# Substitutions in an antibody Fv modelled against an archaeal ASCH domain-containing protein

Target sequence: MERINFDSEFVERIINGEKITTVRRGIKSYPVGRIVELTANGERFALAKVKKVVVKRVRELTDEDAIRDGFKSREELISALKRIYGDIRDDEFVTVVHFEVVK

Starting Fv, with heavy (HC) and light (LC) chains each numbered sequentially: VH: QVQLVQSGAEVKKPGASVKVSCKASGYTNDPLRSNWVRQAPGQGLEWMGWIRPIWGSTNYAQKVQGRVTMTADTSTSTAYMDLRSLRSDDTAVYYCARKRTRGSGKYSRGMAVWGQGTTVTVSS VL: DIVMTQTPLSLSVTPGQPASISCKSSQSLTFFLLYTLLYWYLQKPGQPPQLLIYEVSNRFSGVPDRFSGSGSGTDFTLKISRVEAEDVGIYYCMQLDLVSATFGQGTKVEIK

Modelled complex:
């Protein structure tokens, strides 16, 4: 079973339904329609169905993308991406993975 | 600040259906779950299920599985709970409840916001 | 399904005296990373429930400091250090897992 790993700070937002996407640096493939394990610190905390995968540039991220990702605004999302990935440029590609926790 | 306003009281006969609405003020494209909880007269709180409005996905308590349908209209910020094949023991106050509108912290995780309740009476 | 059992089911308290309500779960309420999704609610007469304590021990906004929650594993407690007249009502514990919620039976607190 495929896995998506998260920093432990995001686990709470995922299990309470505030975070229903993850934004990953680069162009990446995820198994749309399949169940994956959500992990933190190498341990599964949930199972989720991958609903949709969208590739876009950082400058194309919106407040709506941020809300789905568990943030209050685009500014907060961008700040988090910079904290996680270092200096990330507006023209870089990111992959937005939409998921629904099932168990 | 979110407020939840529910539809008015209903009197139904056994075998009928009831559909209760729950409108959130300030709600638009909110991924958070809407819960439904009922309380029979003199009894405790009973969770019935939830809906995630953005996905339309649901999870129902086993006791009402097969008789309940929860839906949502994101354009009107309204959640609905439809309970079918009513029985006298479905007589209760029905609440919608959810987390606060936004917040990833500890204070927003429970059912912090509750509707006023909708009394449904099922009698012959 | 997880069963939440409260004791006592009814409590009569002289104003100014302490009160203690126990909540036991049929299974440990442990998630990865030690999240314990255990909540306390007060339902005053004629009102919807209101949140008092979230995640075992955290007071919700506006809740007086005479209310405190504690516990771990399967055993949880709500304490009121000095009961006041406005504290009358039915207290519920609730657990929240990833896909459902379960309430205890409730504890009625009265002034006497």
């Amino acid at each position: 079973m495929e896995r998506i790993n998260f920093d432990s700070e995001f686990v709470e937002r995922i299990i309470n339904g505030e975070k229903i996407t993850t934004v990953r640096r680069g162009i990446k493939s995820y198994p749309v329609g399949r169940i994956v394990e959500l992990t933190a610190n190498g341990e599964r905390f949930a199972l989720a169905k991958v609903k949709k995968v969208v590739v876009k540039r950082v400058r194309e991220l919106t407040d709506e993308d941020a809300i789905r990702d568990g943030f209050k605004s685009r500014e907060e999302l961008i700040s988090a991406l910079k904290r996680i990935y270092g200096d990330i440029r507006d023209d870089e590609f990111v992959t937005v993975v939409h998921f629904e926790v099932v168990k | 600040q979110v407020q939840l306003v529910q539809s008015g009281a209903e009197v139904k006969k056994p075998g009928a259906s009831v559909k209760v609405s729950c409108k959130a003020s300030g709600y638009t494209n909110d991924p958070l779950r809407s819960n439904w909880v009922r309380q029979a007269p003199g009894q405790g709180l009973e969770w019935m299920g939830w809906i995630r409005p953005i996905w339309g996905s649901t999870n129902y308590a086993q006791k009402v599985q097969g008789r309940v349908t929860m839906t949502a209209d994101t354009s009107t910020s309204t959640a609905y709970m439809d309970l079918r094949s009513l029985r006298s023991d479905d007589t209760a106050v029905y609440y919608c409840a959810r987390k606060r509108t936004r917040g990833s912290g500890k204070y927003s995780r429970g059912m912090a916001v509750w509707g006023q309740g909708t009394t449904v009476t099922v009698s012959s | 399904d997880i069963v939440m059992t409260q004791t006592p089911l009814s409590l009569s308290v002289t104003p100014g005296q302490p009160a203690s309500i126990s909540c036991k779960s049929s299974q440990s309420l442990t998630f990865f990373l030690l999240y314990t999704l255990l909540y306390w609610y007060l339902q005053k007469p004629g009102q919807p429930p209101q949140l008092l304590i979230y995640e075992v021990s955290n007071r919700f906004s506006g809740v007086p400091d005479r209310f405190s929650g504690s516990g771990s594993g399967t055993d949880f407690t709500l304490k009121i250090s000095r009961v006041e007249a406005e504290d009358v009502g039915i207290y519920y514990c609730m657990q929240l897992d990833l896909v459902s919620a379960t309430f205890g039976q409730g504890t009625k607190v009265e002034i006497k």

All structures and binding outcomes were computed predictions, not measurements.

## LC Y35T/L98F

The starting Fv was the first parent sequence, with LC Y35 resting against target E12 and LC L98 against target I15, A46 and K103. With LC Y35T/L98F, binding was expected to decrease. The mutant could not be placed reliably, leaving it unclear whether the smaller threonine or the bulkier phenylalanine was responsible.

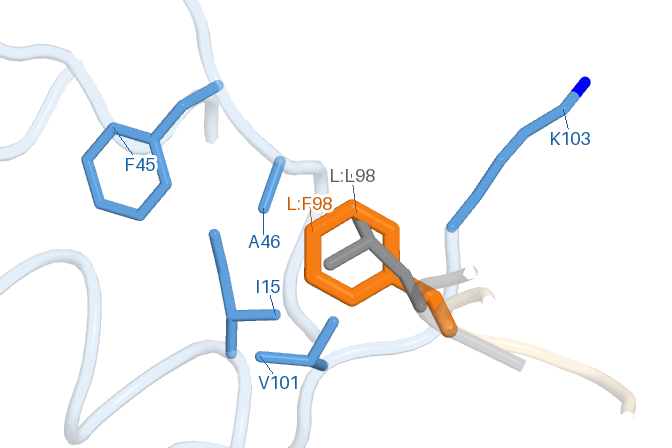
LC L98F near target I15, A46 and K103, with the old side chain gray, the new one orange and target residues blue. Dashes in these pictures mark polar contacts in a single prediction; a bond that most other predictions lack is treated as absent in the text.

## HC W55K/R109K

HC W55 lay against target K51, H98 and E100, while HC R109 touched target N16 and formed a salt bridge with target E12. When HC W55K/R109K was introduced, predicted binding declined. The binding geometry was uncertain, but lysine would lack both tryptophan's broad face and arginine's forked hydrogen-bonding group.

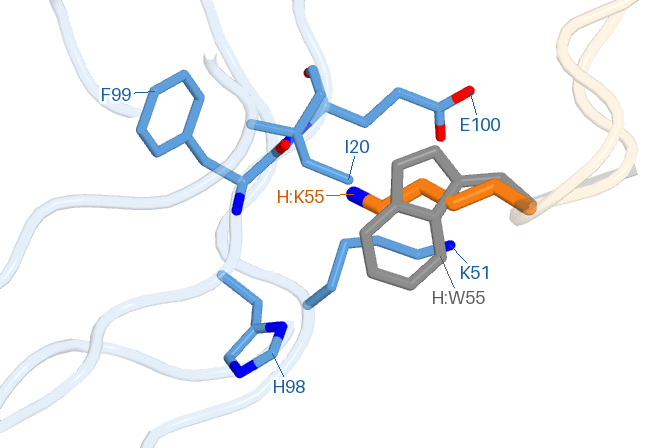
HC W55K, superposed on the parent pose, near target K51, H98 and E100.

## HC L32S/K99Q/G103R

HC L32 contacted target E18, HC G103 grazed it, and HC K99 hydrogen-bonded to the target N16 backbone. With HC L32S/K99Q/G103R, the Fv was predicted to hold the target less firmly. No dependable complex emerged to distinguish the effects of lost bulk, altered charge and a less flexible CDR-H3.

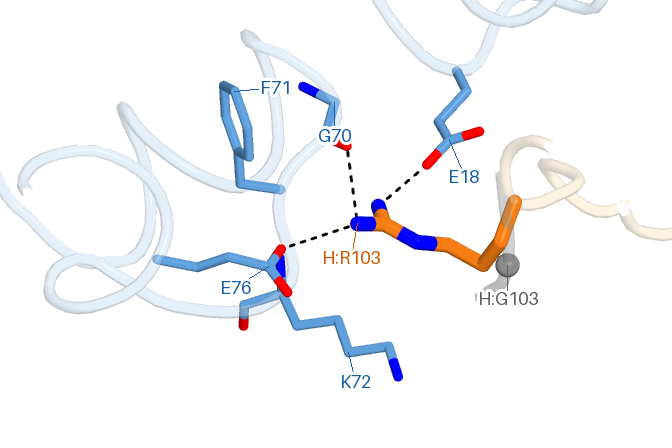
HC G103R near target E18, G70 and K72.

## HC W55K/S104Q

HC W55K removed the ring lying against target K51, H98 and E100, and HC S104Q replaced a serine that brushed target R13 and E18. This mutant was expected to bind more weakly than the parent sequence, and its placement was uncertain. Both W55K mutants thus fell short, suggesting that the ring mattered, although neither tested it alone.

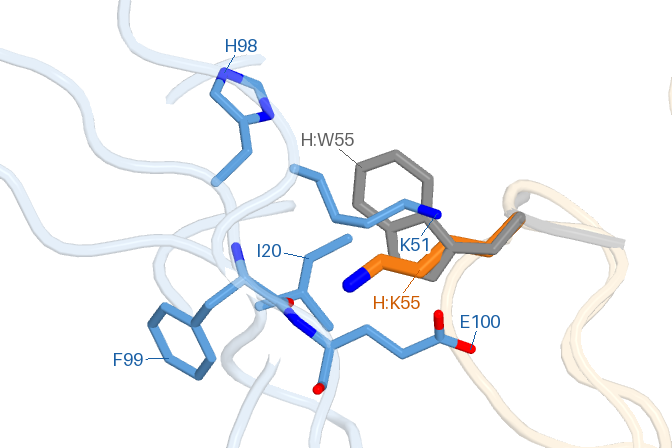
HC W55K, overlaid on the parent pose, beside target I20, K51, H98 and E100.

## HC S57R/R109N

HC S57 hydrogen-bonded to target E100, and HC R109 paired with target E12. Predicted binding went down with HC S57R/R109N. The mutant had no trustworthy pose; arginine may have been too large for the serine site, or asparagine, short and neutral, may have been a poor partner for the glutamate.

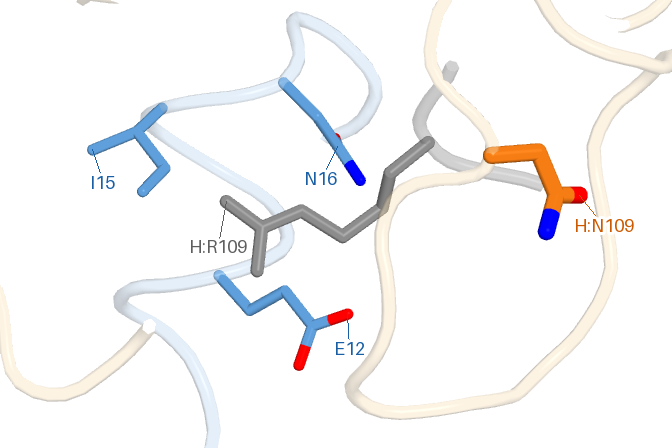
HC R109N, superposed on the parent pose, near target E12, I15 and N16.

## HC R52K/W55F/R102S

HC R52 formed a salt bridge with target E100 and a hydrogen bond to the target V101 backbone. HC W55 covered target K51, H98 and E100, and HC R102 skimmed target E18, I67, G70 and F71. For HC R52K/W55F/R102S, binding was expected to decrease. Retaining a charge and an aromatic ring in CDR-H2 was apparently insufficient in this combination, but the uncertain geometry prevented a closer explanation.

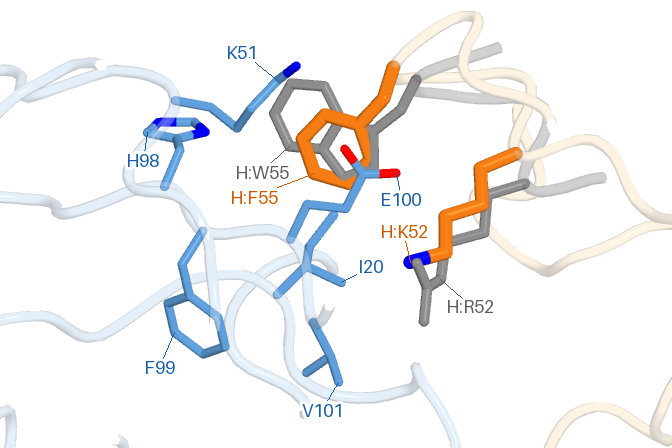
HC R52K/W55F near target K51, H98, E100 and V101.

## HC L32F/S104T

HC L32 lay against target E18, and HC S104 lightly touched target R13 and E18. When HC L32F/S104T was introduced, predicted binding improved, and the mutant became the parent sequence.

HC F32 spanned target G17 and E18, whereas HC T104 made no persistent contact. HC K99 gained a salt bridge with target E18, HC R33 a hydrogen bond to the target V101 backbone, and LC F31 a contact with target I15, while HC R109 lost packing against target E12. A flat ring may suit the exposed backbone at a glycine, although the substitutions were not separated.

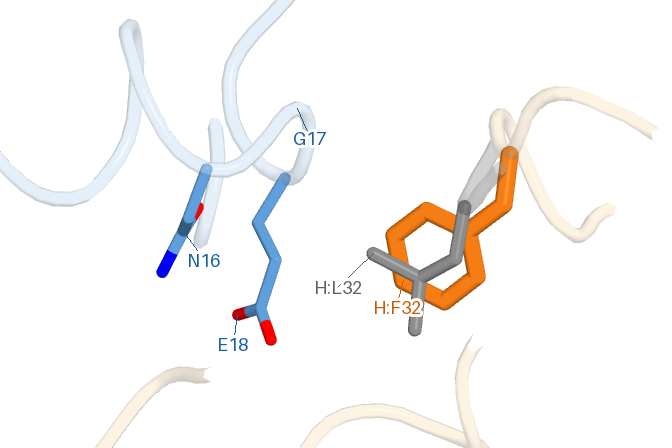
HC L32F beside target N16, G17 and E18.

## HC S108Y

HC S108 now only grazed target N16. With HC S108Y, the Fv was predicted to hold the target about as firmly, and the parent sequence was retained. The tyrosine leaned on target E18, and HC R109 regained packing against target E12, but this additional contact brought no evident benefit.

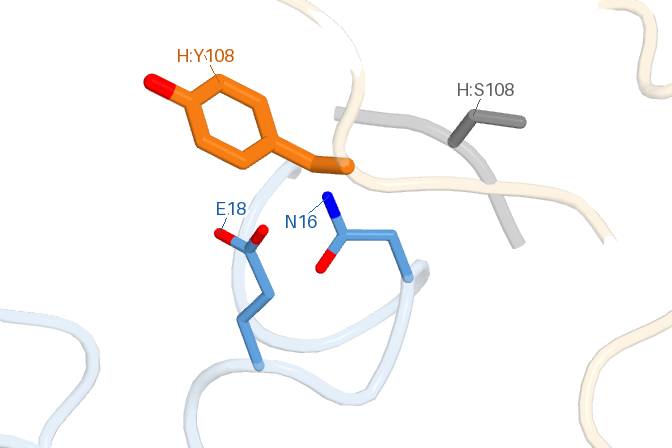
HC S108Y near target N16 and E18.

## HC P31R

HC P31 rested on target I20. The HC P31R mutant was expected to bind about as tightly as the parent sequence and was not adopted. The arginine touched target E18, I20 and I67 and hydrogen-bonded to the E18 backbone. These gains may have been offset elsewhere, as HC R33 lost its bonds to target E100 and V101 and HC W50 lost contact with target E100.

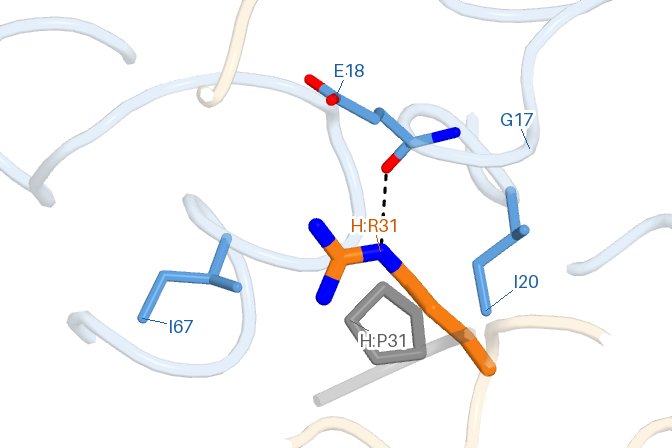
HC P31R near target E18, I20 and I67.

## HC G103S/T104L and LC L98S

HC G103 brushed target E18, HC T104 had no stable partner, and LC L98 sat among target I15, A46, V101 and K103. Predicted binding went down with HC G103S/T104L and LC L98S. The complex was not modelled reliably. A small polar serine would leave the largely hydrophobic leucine site underfilled, though the HC substitutions may also have contributed.

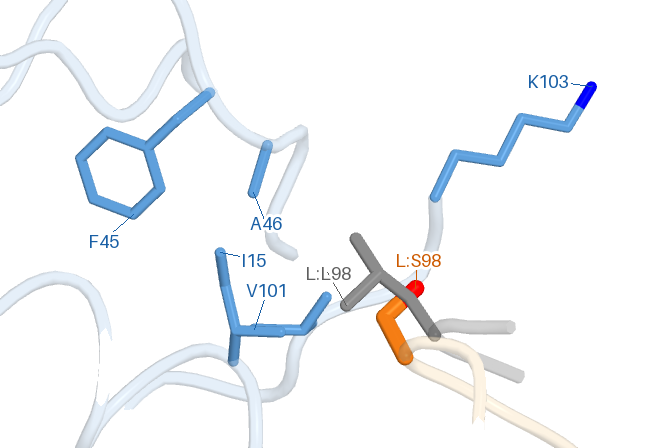
LC L98S near target I15, A46, V101 and K103.

## LC L98Q/V99E

LC L98 occupied the site around target I15, A46 and V101, and LC V99 contacted target V102. For LC L98Q/V99E, binding was expected to decrease sharply, and no credible pose was obtained. Placing an amide and a carboxylate against nonpolar side chains would probably cost hydration without supplying replacement hydrogen bonds.

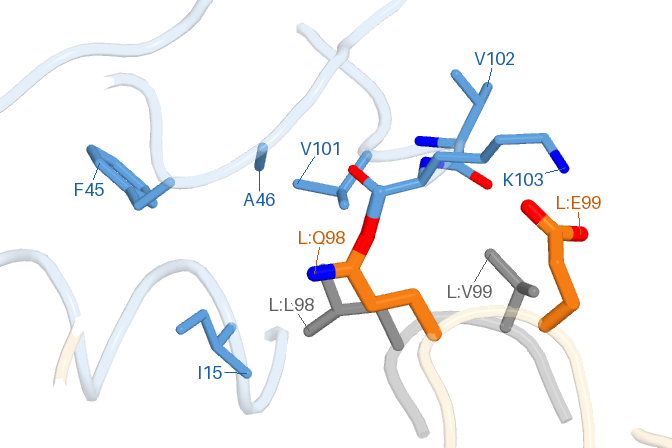
LC L98Q/V99E near target I15, A46, V101 and V102.

## HC R33F/R102Y and LC F32E

HC R33 formed a salt bridge with target E100 and bonded to the target V101 backbone. HC R102 paired with target E18, bonded to the target G70 backbone and touched target F71 and K72. LC F32 lay against target V11 and F45. When HC R33F/R102Y and LC F32E were introduced, predicted binding declined steeply. The geometry was unresolved, but removing cations from acidic partners and placing a charge on a hydrophobic patch could each have been costly.

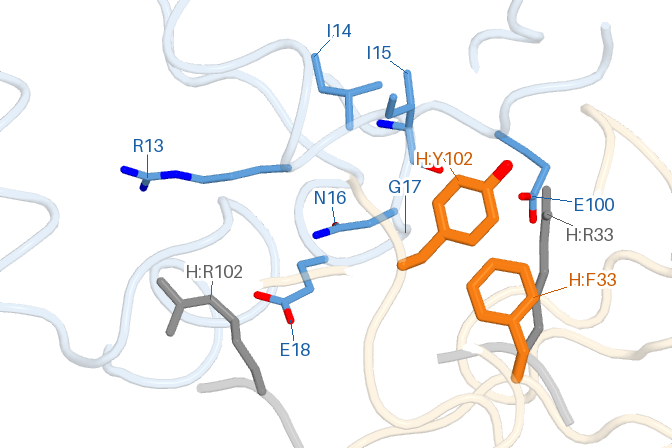
HC R33F/R102Y, superposed on the parent pose, near target R13, E18 and E100.

## HC S108H

HC S108 made only marginal contact with target N16. With HC S108H, the Fv was predicted to hold the target more firmly, and this mutant became the parent sequence. The backbone of HC H108 hydrogen-bonded to target E18, and HC R109 again lay against target E12. Because tyrosine had also restored the latter contact without benefit, histidine may instead have helped by positioning the loop backbone.

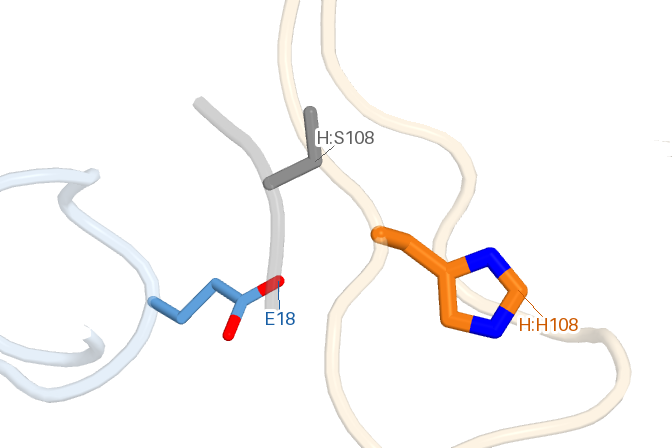
HC S108H near target E18, with the earlier binder superposed on the new pose.

## LC Y35F

LC Y35 contacted target E12 and I15. The LC Y35F mutant was expected to bind more weakly than the parent sequence. Phenylalanine kept both contacts and added target V11, and HC N29 gained a hydrogen bond to target E64. However, HC R33 lost its bonds to target E100 and V101, and HC W50 lost contact with target E100. The hydroxyl may have helped orient the Fv, although the contacts showed no direct role for it.

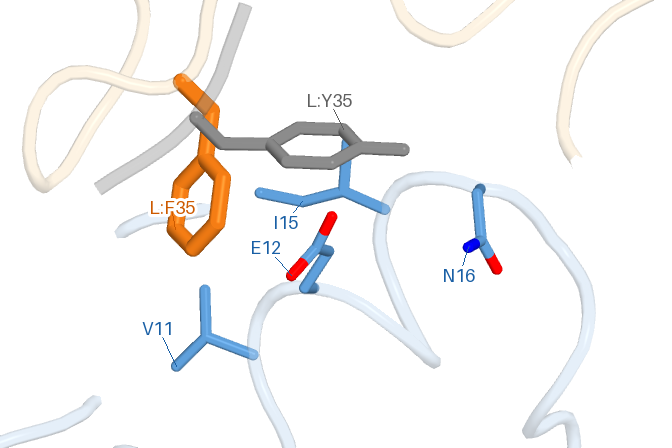
LC Y35F near target V11, E12 and I15.

## HC P31I/T101P and LC L37F

HC P31 touched target I20, I67 and R68, HC T101 had no lasting contact, and LC L37 grazed target I15 and N16. Predicted binding went up with HC P31I/T101P and LC L37F, giving the next parent sequence.

HC I31 retained only target I20, HC P101 brushed target E18, and LC F37 settled against target I15. HC Y107 gained contact with target E12 and N16. HC R109 exchanged its interactions with target E12 for a hydrogen bond to the target I15 backbone, and HC R52 left target I20. Fuller burial of target I15 or a stiffer CDR-H3 could have helped, but no substitution was isolated.

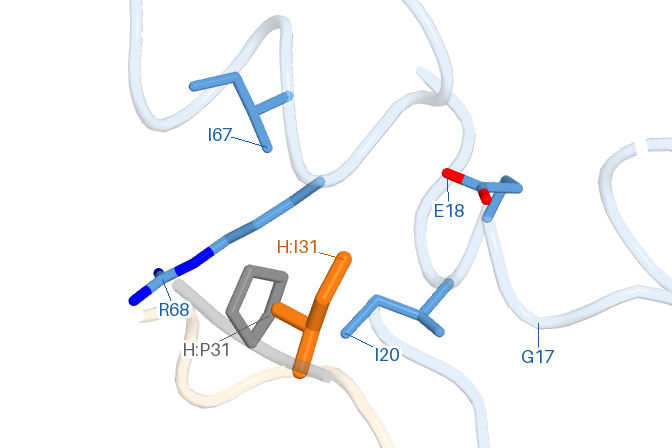
HC P31I near target I20, I67 and R68.

## HC K99H/R100D and LC L33M

HC K99 formed a salt bridge with target E18, HC R100 skimmed the same residue, and LC L33 lightly touched target V11. For HC K99H/R100D and LC L33M, binding was expected to decrease markedly.

HC H99 touched and hydrogen-bonded to target E18, while HC D100 and LC M33 made no consistent contact. HC Y107 traded its packing for a backbone hydrogen bond to target N16, LC Y35 reached target V11, and HC R33 released the target V101 backbone. Reduced positive charge beside target E18 was a plausible cause.

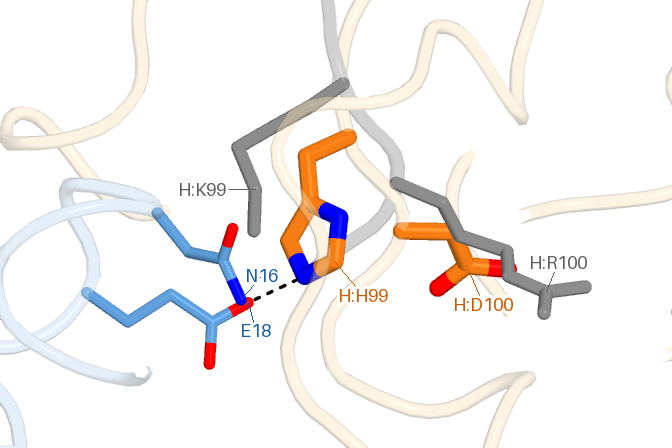
HC K99H/R100D near target N16 and E18.

## HC W50N and LC L98I

HC W50 grazed target E100, and LC L98 contacted target I15, A46, V101 and K103. When HC W50N and LC L98I were introduced, predicted binding declined.

HC N50 made no stable contact. LC I98 touched target V101, V102 and K103 but no longer reached I15 or A46. HC R33 also lost its bond to target V101, and LC F32 its contact with target E43. Leucine's shape may therefore have mattered as well as its hydrophobicity, although removing the tryptophan could also explain the result.

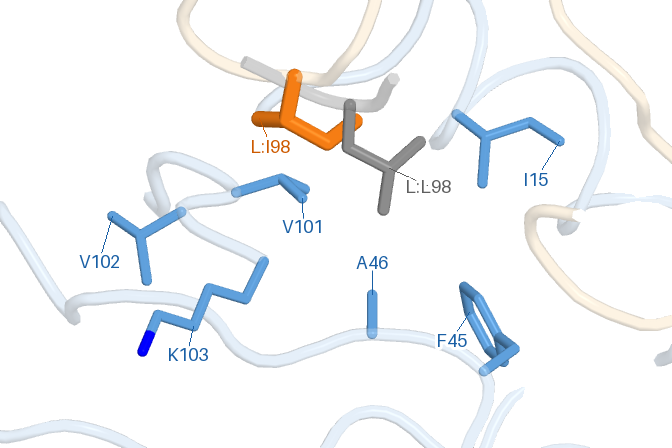
LC L98I near target I15, A46, V101 and K103.

## HC R52L

HC R52 lay against target E100 and formed a salt bridge with it. With HC R52L, the Fv was predicted to hold the target more firmly, and the substitution was kept. Leucine preserved the packing, and HC W55 gained contact with target E100. The salt bridge was apparently dispensable, perhaps because HC S57 offered the carboxylate a hydrogen bond and the compact leucine left room for the tryptophan.

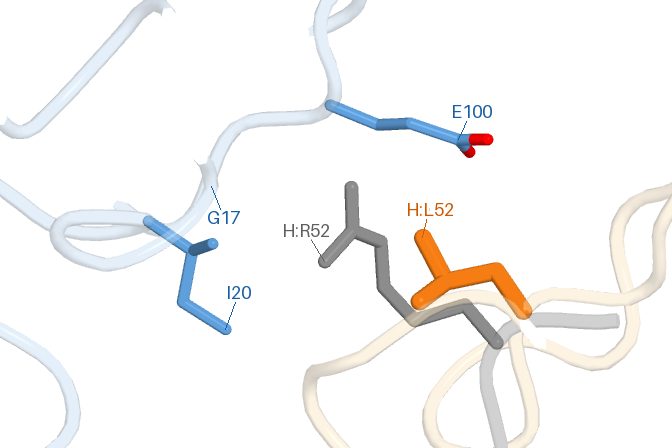
HC R52L near target G17, I20 and E100.

## Final design and target preferences

The best design carried HC P31I/L32F/R52L/T101P/S104T/S108H and LC L37F. Its interface was modelled with confidence, and it was predicted to bind far better than the starting Fv.

Final sequence: VH: QVQLVQSGAEVKKPGASVKVSCKASGYTNDIFRSNWVRQAPGQGLEWMGWILPIWGSTNYAQKVQGRVTMTADTSTSTAYMDLRSLRSDDTAVYYCARKRPRGTGKYHRGMAVWGQGTTVTVSS VL: DIVMTQTPLSLSVTPGQPASISCKSSQSLTFFLLYTFLYWYLQKPGQPPQLLIYEVSNRFSGVPDRFSGSGSGTDFTLKISRVEAEDVGIYYCMQLDLVSATFGQGTKVEIK

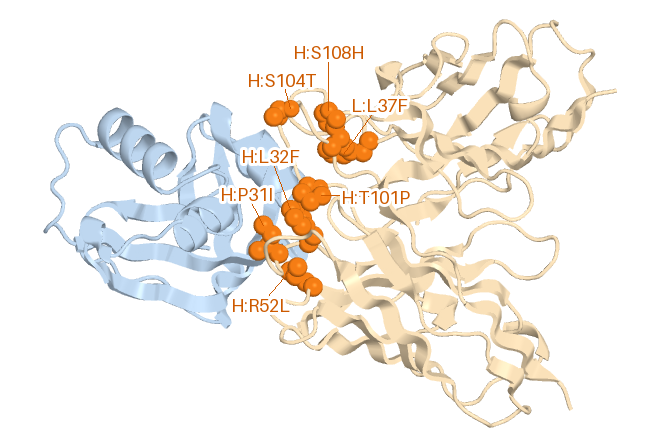
The final complex, with the target pale blue, the Fv pale orange and side chains differing from the start as orange spheres.

The predictions favored hydrophobic coverage of target V11, I15, F45, A46, V101 and V102. Aromatic residues at LC 31, 32, 35 and 37, leucines at LC 33 and 98, and LC V99 supplied it, with tyrosine preferred over phenylalanine at LC 35.

Around target I15 to I20, they favored nonpolar HC I31 and F32 alongside basic HC K99, R102 and R109, which bonded to target E18 or the nearby backbone. Histidine was preferred at HC 108, although it had no persistent contact in the final complex. Around target E100, leucine was preferred to arginine at HC 52, accompanied by the broad ring of HC W55, the small donor HC S57, and HC R33 bonding to the target V101 backbone.

The combinations most strongly disfavored placed polar or acidic residues at LC 32, 98 or 99, or removed positive charge near target E18, though none of these effects was tested singly. Additional contacts alone did not ensure better predicted binding.